Mutating a minibinder against a PPPDE domain

The binder covered a patch of strands and loops on a PPPDE domain-containing protein from Orbiliaceae fungi. On this surface, a glycine-rich loop displayed a leucine and a phenylalanine, with a tyrosine and a mixture of charged residues nearby.

Target sequence, possibly one domain of the protein: MTSSISLIIYNGGLFKDHWSLFIPTIGEDIGYRLHATGDLRTGFEFELIERYDLENTNRRHTKQFLSEITDVDRVIQVARQTPTPGPSLRSTSYDGPKVRLYQQRNCQDWVIDVLEALESEELVQAGTRSQVKTQS

Starting 82-residue binder: SRREQQRRENDDEVMLFLIKFNRVVFQMGDRGYSRRFEQQLRDILREIRRIIRERDISEENKRMYRRAVRLFREVVRELKAQ

Computed backbone of the complex, before any changes:
């Protein structure tokens, strides 16, 4: 059975956009949501939501198709095994801009790391990682 | 200088609250509106306002606080309308 993986971009936060990966399981709008959640003080953790409803989400978002996939369980396992950013070592007396930059990259950096790992295992179409560029 | 160091420490504290605020905004968007989320956001904004009134804080962080207040009003209004 063939499914897909998409990038979901959530706008409207205080800092850069939040990213997650989405794999539909019921129609096109309900499925797995995979992301690194947390903050710079506590570090980030992998979170899987199994019946995430894109149409019932209360945040404006953009969906970008990335690849067809067939081995959904392995894709999720790779994401779960991909290290999330730990607590920030920049908490000792520092400039404010580094905290904002670091937080935005961590969320998006994790997604990039997952896509690289998925492509290296041929779990997504070749070139999938290159479709995604971090925001300026 | 000692004054610049104190300003940076104050700014760091405000920035940490702003980061927490941002996280709660996304959590509420993911899980849906609740009075508990709204109260958490209000509590964070109240703490930032207290710090700004009592301590020397950069203009950049004051602007970020005002953006957070606007975002709070917009998100709560939007999510409650659903």
């Amino acid at each position: 059975m063939t499914s897909s993986i998409s990038l979901i971009i959530y706008n409207g936060g205080l800092f850069k956009d939040h990213w997650s990966l989405f794999i539909p399981t019921i129609g096109e709008d309900i499925g797995y949501r995979l992301h690194a959640t947390g903050d710079l003080r506590t570090g980030f953790e992998f979170e899987l939501i199994e019946r995430y409803d894109l149409e019932n989400t209360n945040r404006r978002h953009t969906k970008q198709f990335l690849s067809e996939i067939t081995d959904v369980d392995r894709v999720i396992q790779v994401a779960r095994q991909t290290p999330t950013p730990g607590p920030s070592l920049r908490s000792t007396s520092y400039d404010g801009p580094k905290v904002r930059l670091y937080q935005q990259r961590n969320c998006q950096d994790w997604v990039i790391d997952v896509l690289e790992a998925l492509e290296s295992e041929e779990l997504v179409q070749a070139g999938t990682r290159s479709q995604v560029k971090t925001q300026s | 200088s000692r004054r610049e160091q104190q300003r940076r420490e104050n700014d760091d504290e405000v920035m940490l609250f702003l980061i927490k605020f941002n996280r709660v905004v996304f959590q509420m968007g993911d899980r849906g509106y609740s009075r508990r989320f709204e109260q958490q956001l209000r509590d964070i904004l109240r703490e930032i306002r207290r710090i700004i009134r009592e301590r020397d804080i950069s203009e950049e962080n004051k602007r970020m606080y005002r953006r957070a207040v606007r975002l709070f009003r917009e998100v709560v209004r939007e999510l409650k309308a659903q």

Binder helix 1 supplied most of the starting interface. Its M15, L18, I19, F21 and N22 gathered around target L14 and F15, while helix 3 added contacts to the same loop. All structures and effects on binding described here came from computation, and none was measured in an experiment. Each variant was built on the best design so far, called the current lead.

1. Once F17R/R23Y/Y33T was made, the predicted interaction with the target strengthened, and the variant became the current lead. In helix 1, R23 had formed a salt bridge with target D39, whereas Y23 lay against target G38, where the absence of a side chain may have left room for a flat ring. Position 17 in helix 1 and loop position 33 had no stable target contact before or after. Elsewhere, binder R67 gained contacts with target G13 and L14, E78 lost its salt bridge to target R60, and D30 came near the like-charged target E47. No single mutation could be credited.

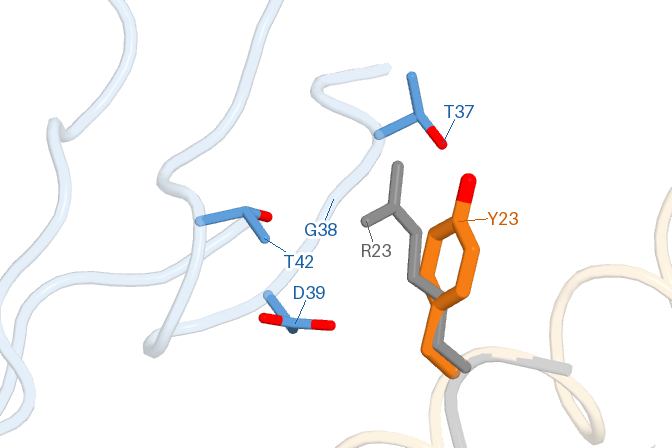
Binder R23Y is shown near target T37, G38, D39 and T42, with the old side chain gray, the new one orange and the target residues blue. In every panel, a dashed line is a polar contact in that particular model; the description keeps to bonds found in a majority of the models.

2. The predicted verdict on L18Y/F26I/R67L was a severely impaired binder, which could not be placed reliably on the target. In the lead, L18 in helix 1 and R67 in helix 3 had both touched target L14, with R67 also hydrogen-bonding to that loop's backbone. F26 in helix 1 had rested against target Y10, G13 and H18. Disturbing these supports together may have been too much, and the lead was kept.

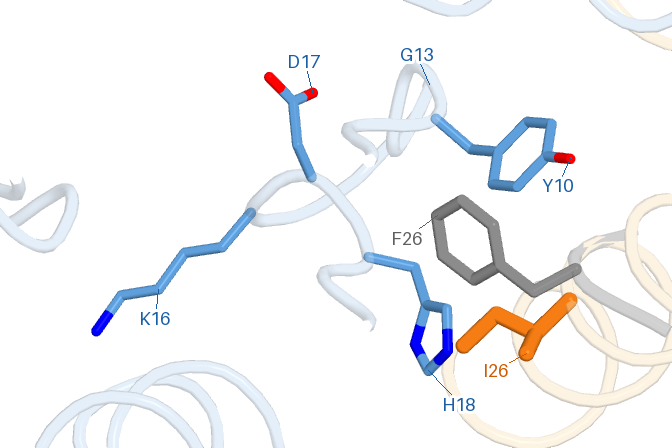
Binder F26I is shown with target Y10, G13 and H18.

3. G29E, compared with the current lead, was predicted to reduce affinity and was dropped. The backbone of this helix 1 glycine had hydrogen-bonded to target Y52 and T57. Glutamate instead contacted target Y10 and R59 and formed a salt bridge with target R33, while binder R67 lost its hydrogen bond to target L14. The new charge pair apparently did not repay the loss of the close backbone approach that glycine allowed.

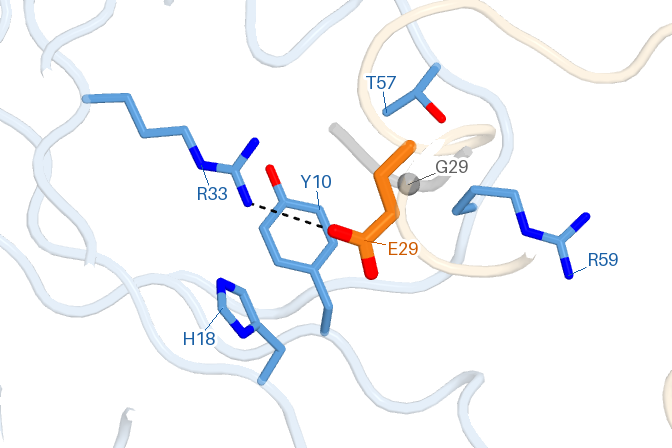
Binder G29E is shown with target Y10, R33, T57 and R59.

4. N22T/T33D/V75A yielded a binder expected to grip far less firmly than the lead, with no dependable bound arrangement, and it was discarded. N22 in helix 1 had touched target L14 and F15 and hydrogen-bonded to the L14 backbone. Neither binder T33 in the loop nor V75 in helix 3 had held a steady contact. Threonine's shorter reach was a plausible cause, although the other mutations could have disturbed the binder's fold.

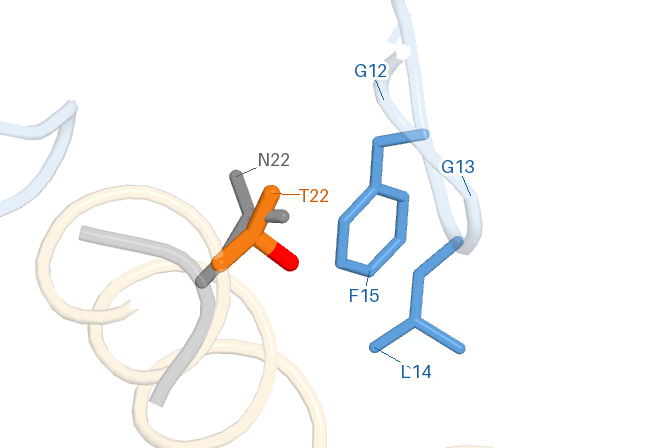
Binder N22T is shown beside target G12, G13, L14 and F15.

5. Once R67E was made, the modelled interaction stayed about the same, and the lead was retained. Glutamate at this helix 3 position still touched target L14 but could not donate arginine's hydrogen bonds to the backbone of target G13 and L14. Those bonds therefore seemed to contribute little overall.

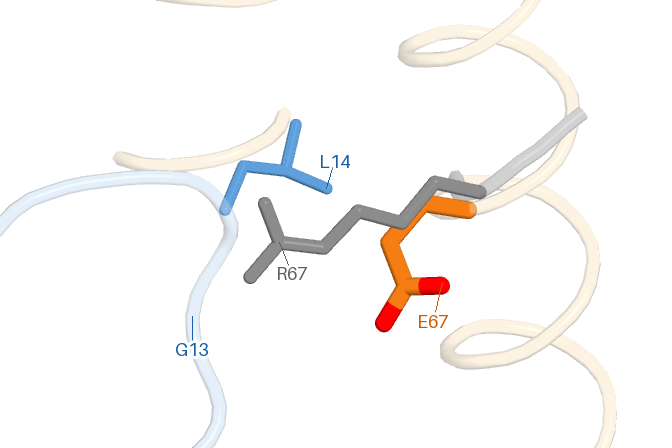
Binder R67E is shown beside target G13 and L14.

6. For F26W, the computed verdict was an equivalent binder, so phenylalanine stayed. The larger ring in helix 1 kept the contacts with target Y10, G13 and H18 and also reached target N11. Binder D12 gained contact with target P97, but R67 lost part of its hold on target G13 and L14. The site appeared to accept either aromatic residue, with no net reward for size.

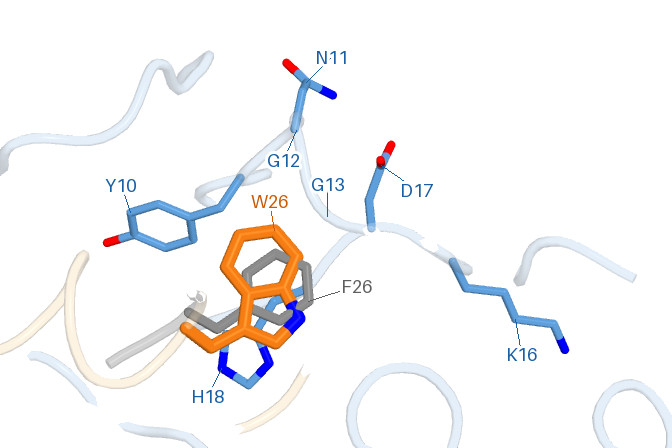
Binder F26W is shown with target Y10, N11, G13 and H18.

7. Q82H was predicted to preserve the lead's affinity and was not adopted. The glutamine at the binder's C-terminal end had only grazed target N58, and histidine found no lasting partner, so there was probably little to lose.

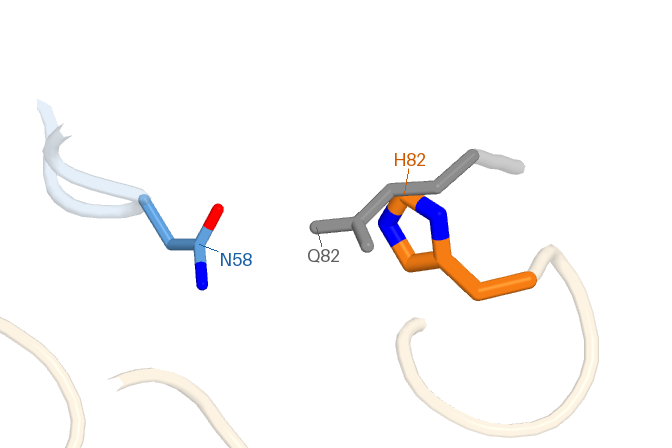
Binder Q82H is shown with target N58.

8. R8L/G29H/L71Y gave a binder predicted to hold the target much less firmly, without a credible docked position, and it was rejected. In helix 1, R8 had been near the like-charged target K98, and G29 had made backbone hydrogen bonds to target Y52 and T57. L71 in helix 3 had lain against target G12 and G13. Rings at positions 29 and 71 may have crowded these close approaches, but their effects were not separated.

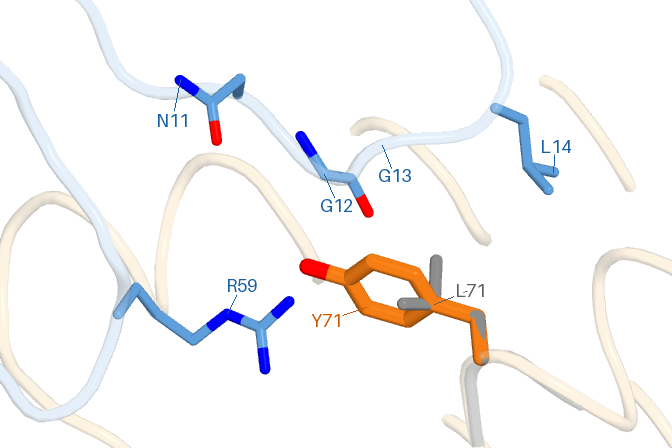
Binder L71Y is overlaid on the earlier design's pose near target G12, G13 and L14.

9. Once K20Y was introduced, the computed interaction grew stronger, giving a new lead. Lysine in helix 1 had contacted only target R41, another positive residue. Tyrosine lay against target D39, R41 and L89, plausibly because a neutral ring suited both arginine's flat end and leucine's hydrocarbon. The binder also shifted, and its D12 gained a salt bridge with target R100, plus packing and a backbone hydrogen bond with target L101. Binder I19, N22 and Y23 lost their packing against target D39, F15 and G38, respectively.

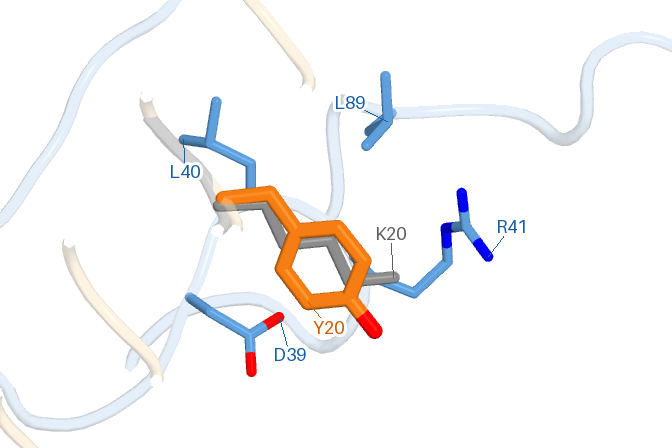
Binder K20Y is shown with target D39, L40, R41 and L89, with the old binder laid onto the new pose.

10. The prediction for R35E was an impaired binder, and arginine was kept. Neither residue at this helix 2 position made a steady target contact, although binder F26 lost touch with target G13. The contacts did not clearly explain the result.

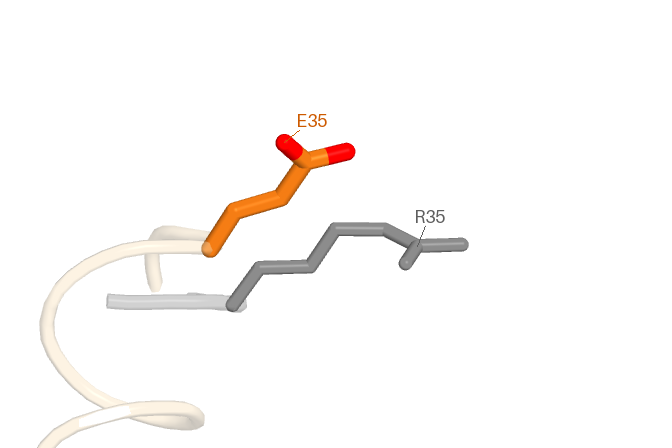
Binder R35E is shown with no target residue close enough to draw.

11. R8D/E9Q/N22Y, all in helix 1, was predicted to reduce affinity sharply, and the lead stood. No trustworthy complex emerged. R8 and E9 had merely brushed target R100, whereas N22 had hydrogen-bonded to the backbone of target L14 and K16. Together with variant 4, this suggested that a compact amide suited that loop, although N22 was not changed alone in either case.

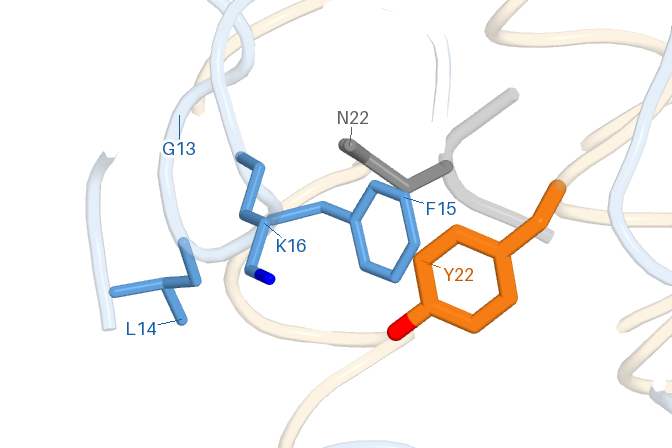
Binder N22Y is shown beside target G13, L14, F15 and K16.

12. Y23Q yielded a binder modelled to grip more firmly, and it became the lead. In the shifted pose, this helix 1 tyrosine had touched target D39, F44, N106 and C107. Glutamine kept the D39 contact and hydrogen-bonded to the backbone of target L40, which binder L16 now touched too. Binder F26 lost contact with target G13 and D17, and A68 with target L14. A well-placed polar bond apparently mattered more here than broad packing.

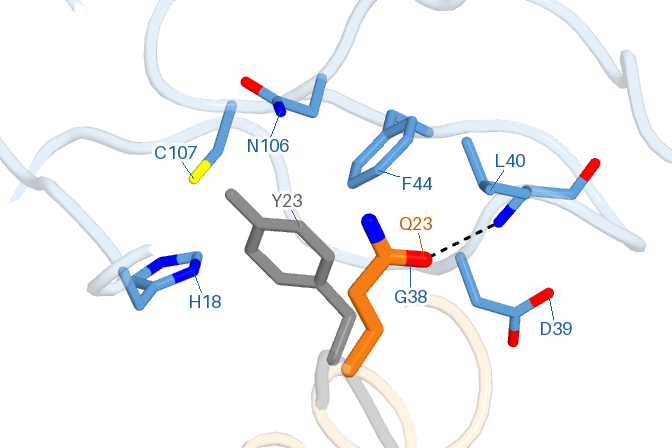
Binder Y23Q is shown with target D39, L40, F44, N106 and C107.

13. With L71Q in place, the predicted interaction was preserved, and the lead did not change. By now this helix 3 position had no stable target contact as either residue, which probably explained its tolerance. Target F15 gained contact with binder N22 and lost it with binder M15, and binder D12 lost its hydrogen bond to target L101.

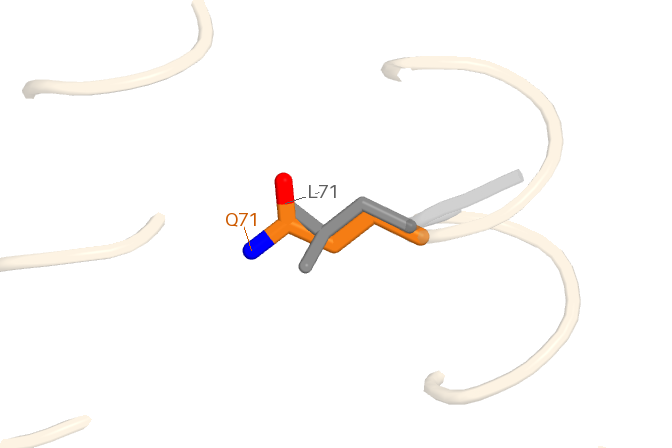
Binder L71Q is shown with no target residue within drawing range.

14. D30T/R31K/E47I was judged a greatly impaired binder in the modelling and was set aside, having no well-defined placement. In helix 1, D30 had formed salt bridges with target R33 and R59, despite lying near target E47, which itself paired with binder R31. The binder's own E47, in helix 2, had paired with target R41. Removing both acids probably dismantled much of this network, even though lysine kept the charge at position 31.

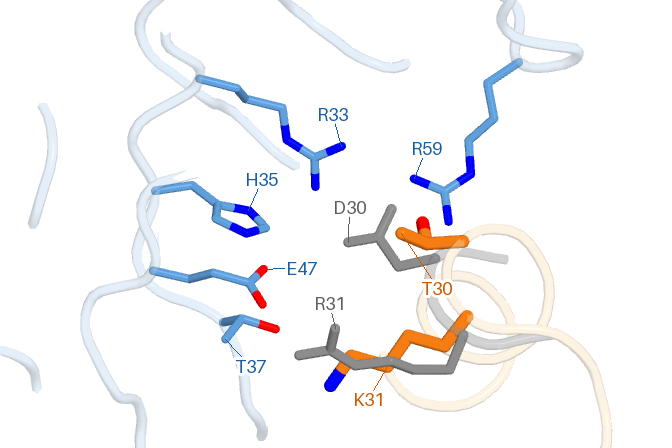
Binder D30T/R31K is overlaid on the earlier design's pose near target R33, E47 and R59.

15. L18W/F26Q/A68F was predicted to lower affinity far below the lead's, left the binding position uncertain, and was not kept. In helix 1, L18 had touched target F15, while F26 had nestled against target Y10, H18 and R59. A68 in helix 3 had scarcely reached target L14. Losing the ring at position 26, adding bulk beside the target loop, or both could have been responsible.

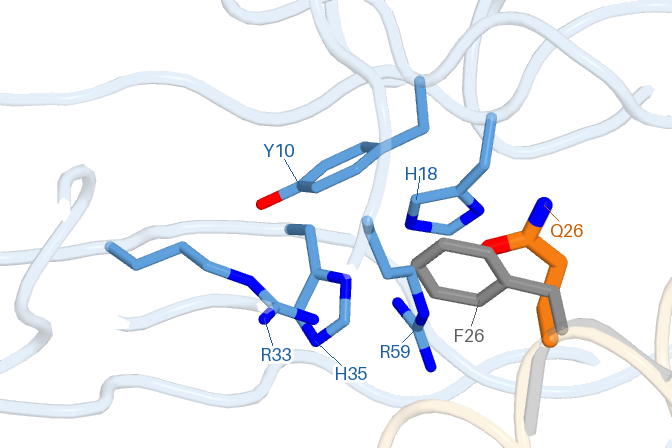
Binder F26Q is overlaid on the earlier design's pose near target Y10, H18 and R59.

16. Q40E produced a binder expected to grip about as firmly as the lead, and it was not carried forward. The helix 2 glutamine had lacked a steady partner. Glutamate formed a salt bridge with target R41 but also approached the negative target D39, so attraction and repulsion may have cancelled. Binder D12 also lost its packing against target L101.

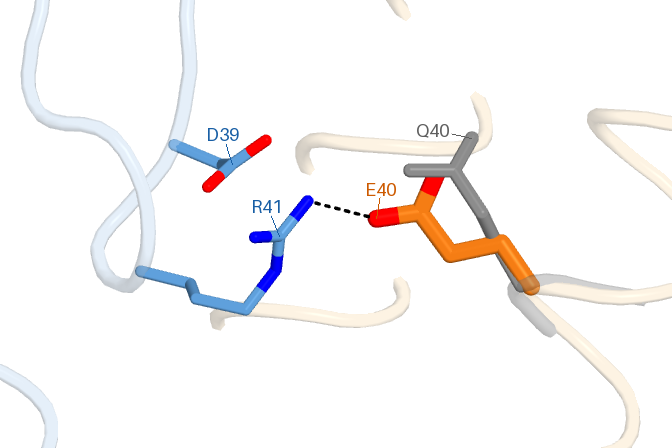
Binder Q40E is shown with target D39 and R41.

17. Once D12E/L16Q/L71Q was made, the predicted interaction strengthened, and the variant took the lead. In helix 1, E12 kept aspartate's interactions with target R100 and L101, and its longer chain added packing against R100. Q16 gave up leucine's contact with target L40 but still touched target L89, L101 and Q104, adding hydrogen bonds to Q104 and the backbone of target V99. Q71 made no steady contact and had been neutral alone, so the gain probably came from one or both helix 1 mutations.

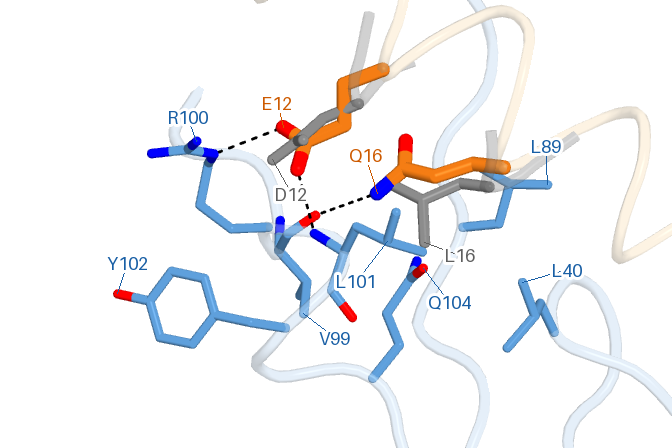
Binder D12E/L16Q is shown with target L89, V99, R100, L101 and Q104.

18. The computed verdict on E12W/Q23N/Q40N was a much poorer binder with no reliable fit, so the lead remained. In helix 1, tryptophan removed the charge that had paired with target R100, and asparagine may have been too short to reach the backbone of target L40 as Q23 had. Q40 in helix 2 had made no lasting contact, making it a less likely cause.

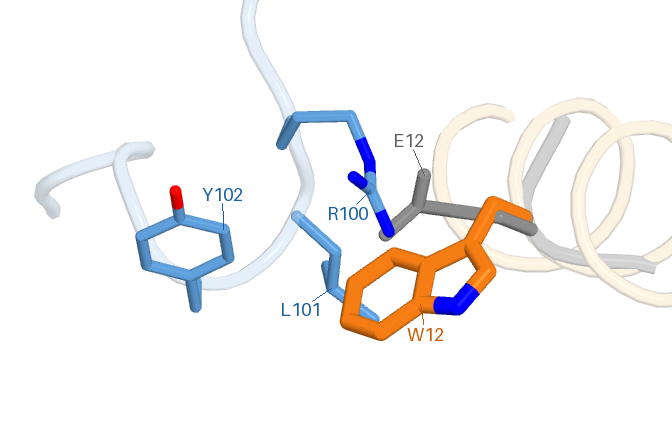
Binder E12W is overlaid on the earlier design's pose near target R100, L101 and Y102.

19. Q16L/I19Y/Y20H, all in helix 1, was predicted to reduce affinity relative to the lead and was dropped. L16 kept glutamine's packing but lost the hydrogen bonds to target V99 and Q104. Y19 still touched target F15 and L40 and added a hydrogen bond to target N106. H20 kept tyrosine's partners and hydrogen-bonded to target D39. The new bonds apparently did not offset the costs, which may have included the smaller ring at position 20 and the lost contact between binder R67 and target L14.

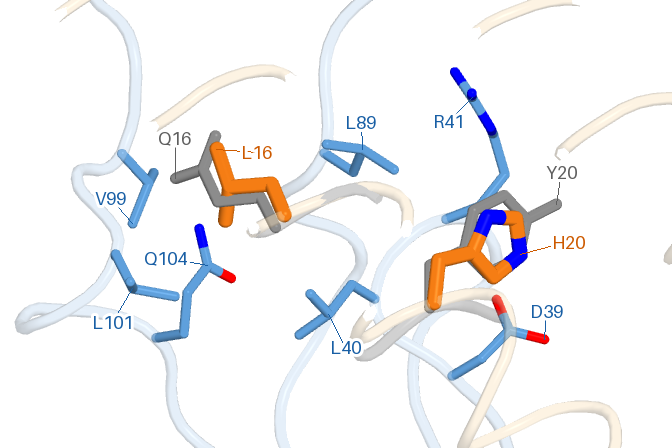
Binder Q16L/Y20H is shown with target D39, R41, L89, V99 and Q104.

The best design overall was variant 17, which carried D12E/L16Q/F17R/K20Y/R23Q/Y33T/L71Q relative to the start. It was predicted to bind far better than the starting design, and its interface was modelled with confidence.

Final sequence: SRREQQRRENDEEVMQRLIYFNQVVFQMGDRGTSRRFEQQLRDILREIRRIIRERDISEENKRMYRRAVRQFREVVRELKAQ

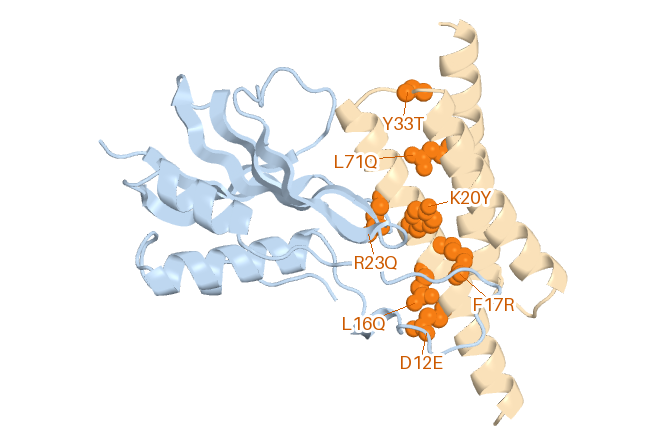
The whole final complex is shown with the target pale blue, the binder pale orange and the side chains that differ from the start as orange spheres.

The predictions favored an interface carried by helix 1. The clearest gains came from tyrosine at binder position 20, against target D39, R41 and L89, and glutamine at 23, reaching the backbone of target L40. Combined mutations also supported glutamate at 12 beside target R100 and glutamine at 16 beside target V99 and Q104. More tentatively, the predictions favored keeping asparagine at 22, an aromatic ring at 26 against target Y10 and H18, and the charges at 30, 31 and 47 facing their opposites on the target. Binder M15, L18 and I19 provided hydrophobic cover for target F15.

The predictions argued against glutamate in place of binder G29 or R35, and against combinations that put bulky rings beside the target loop from G12 to F15 or stripped away established salt bridges. Single changes at binder positions 40, 67, 71 and 82 made little difference. A new salt bridge was not enough by itself when it displaced backbone hydrogen bonds or brought like charges together.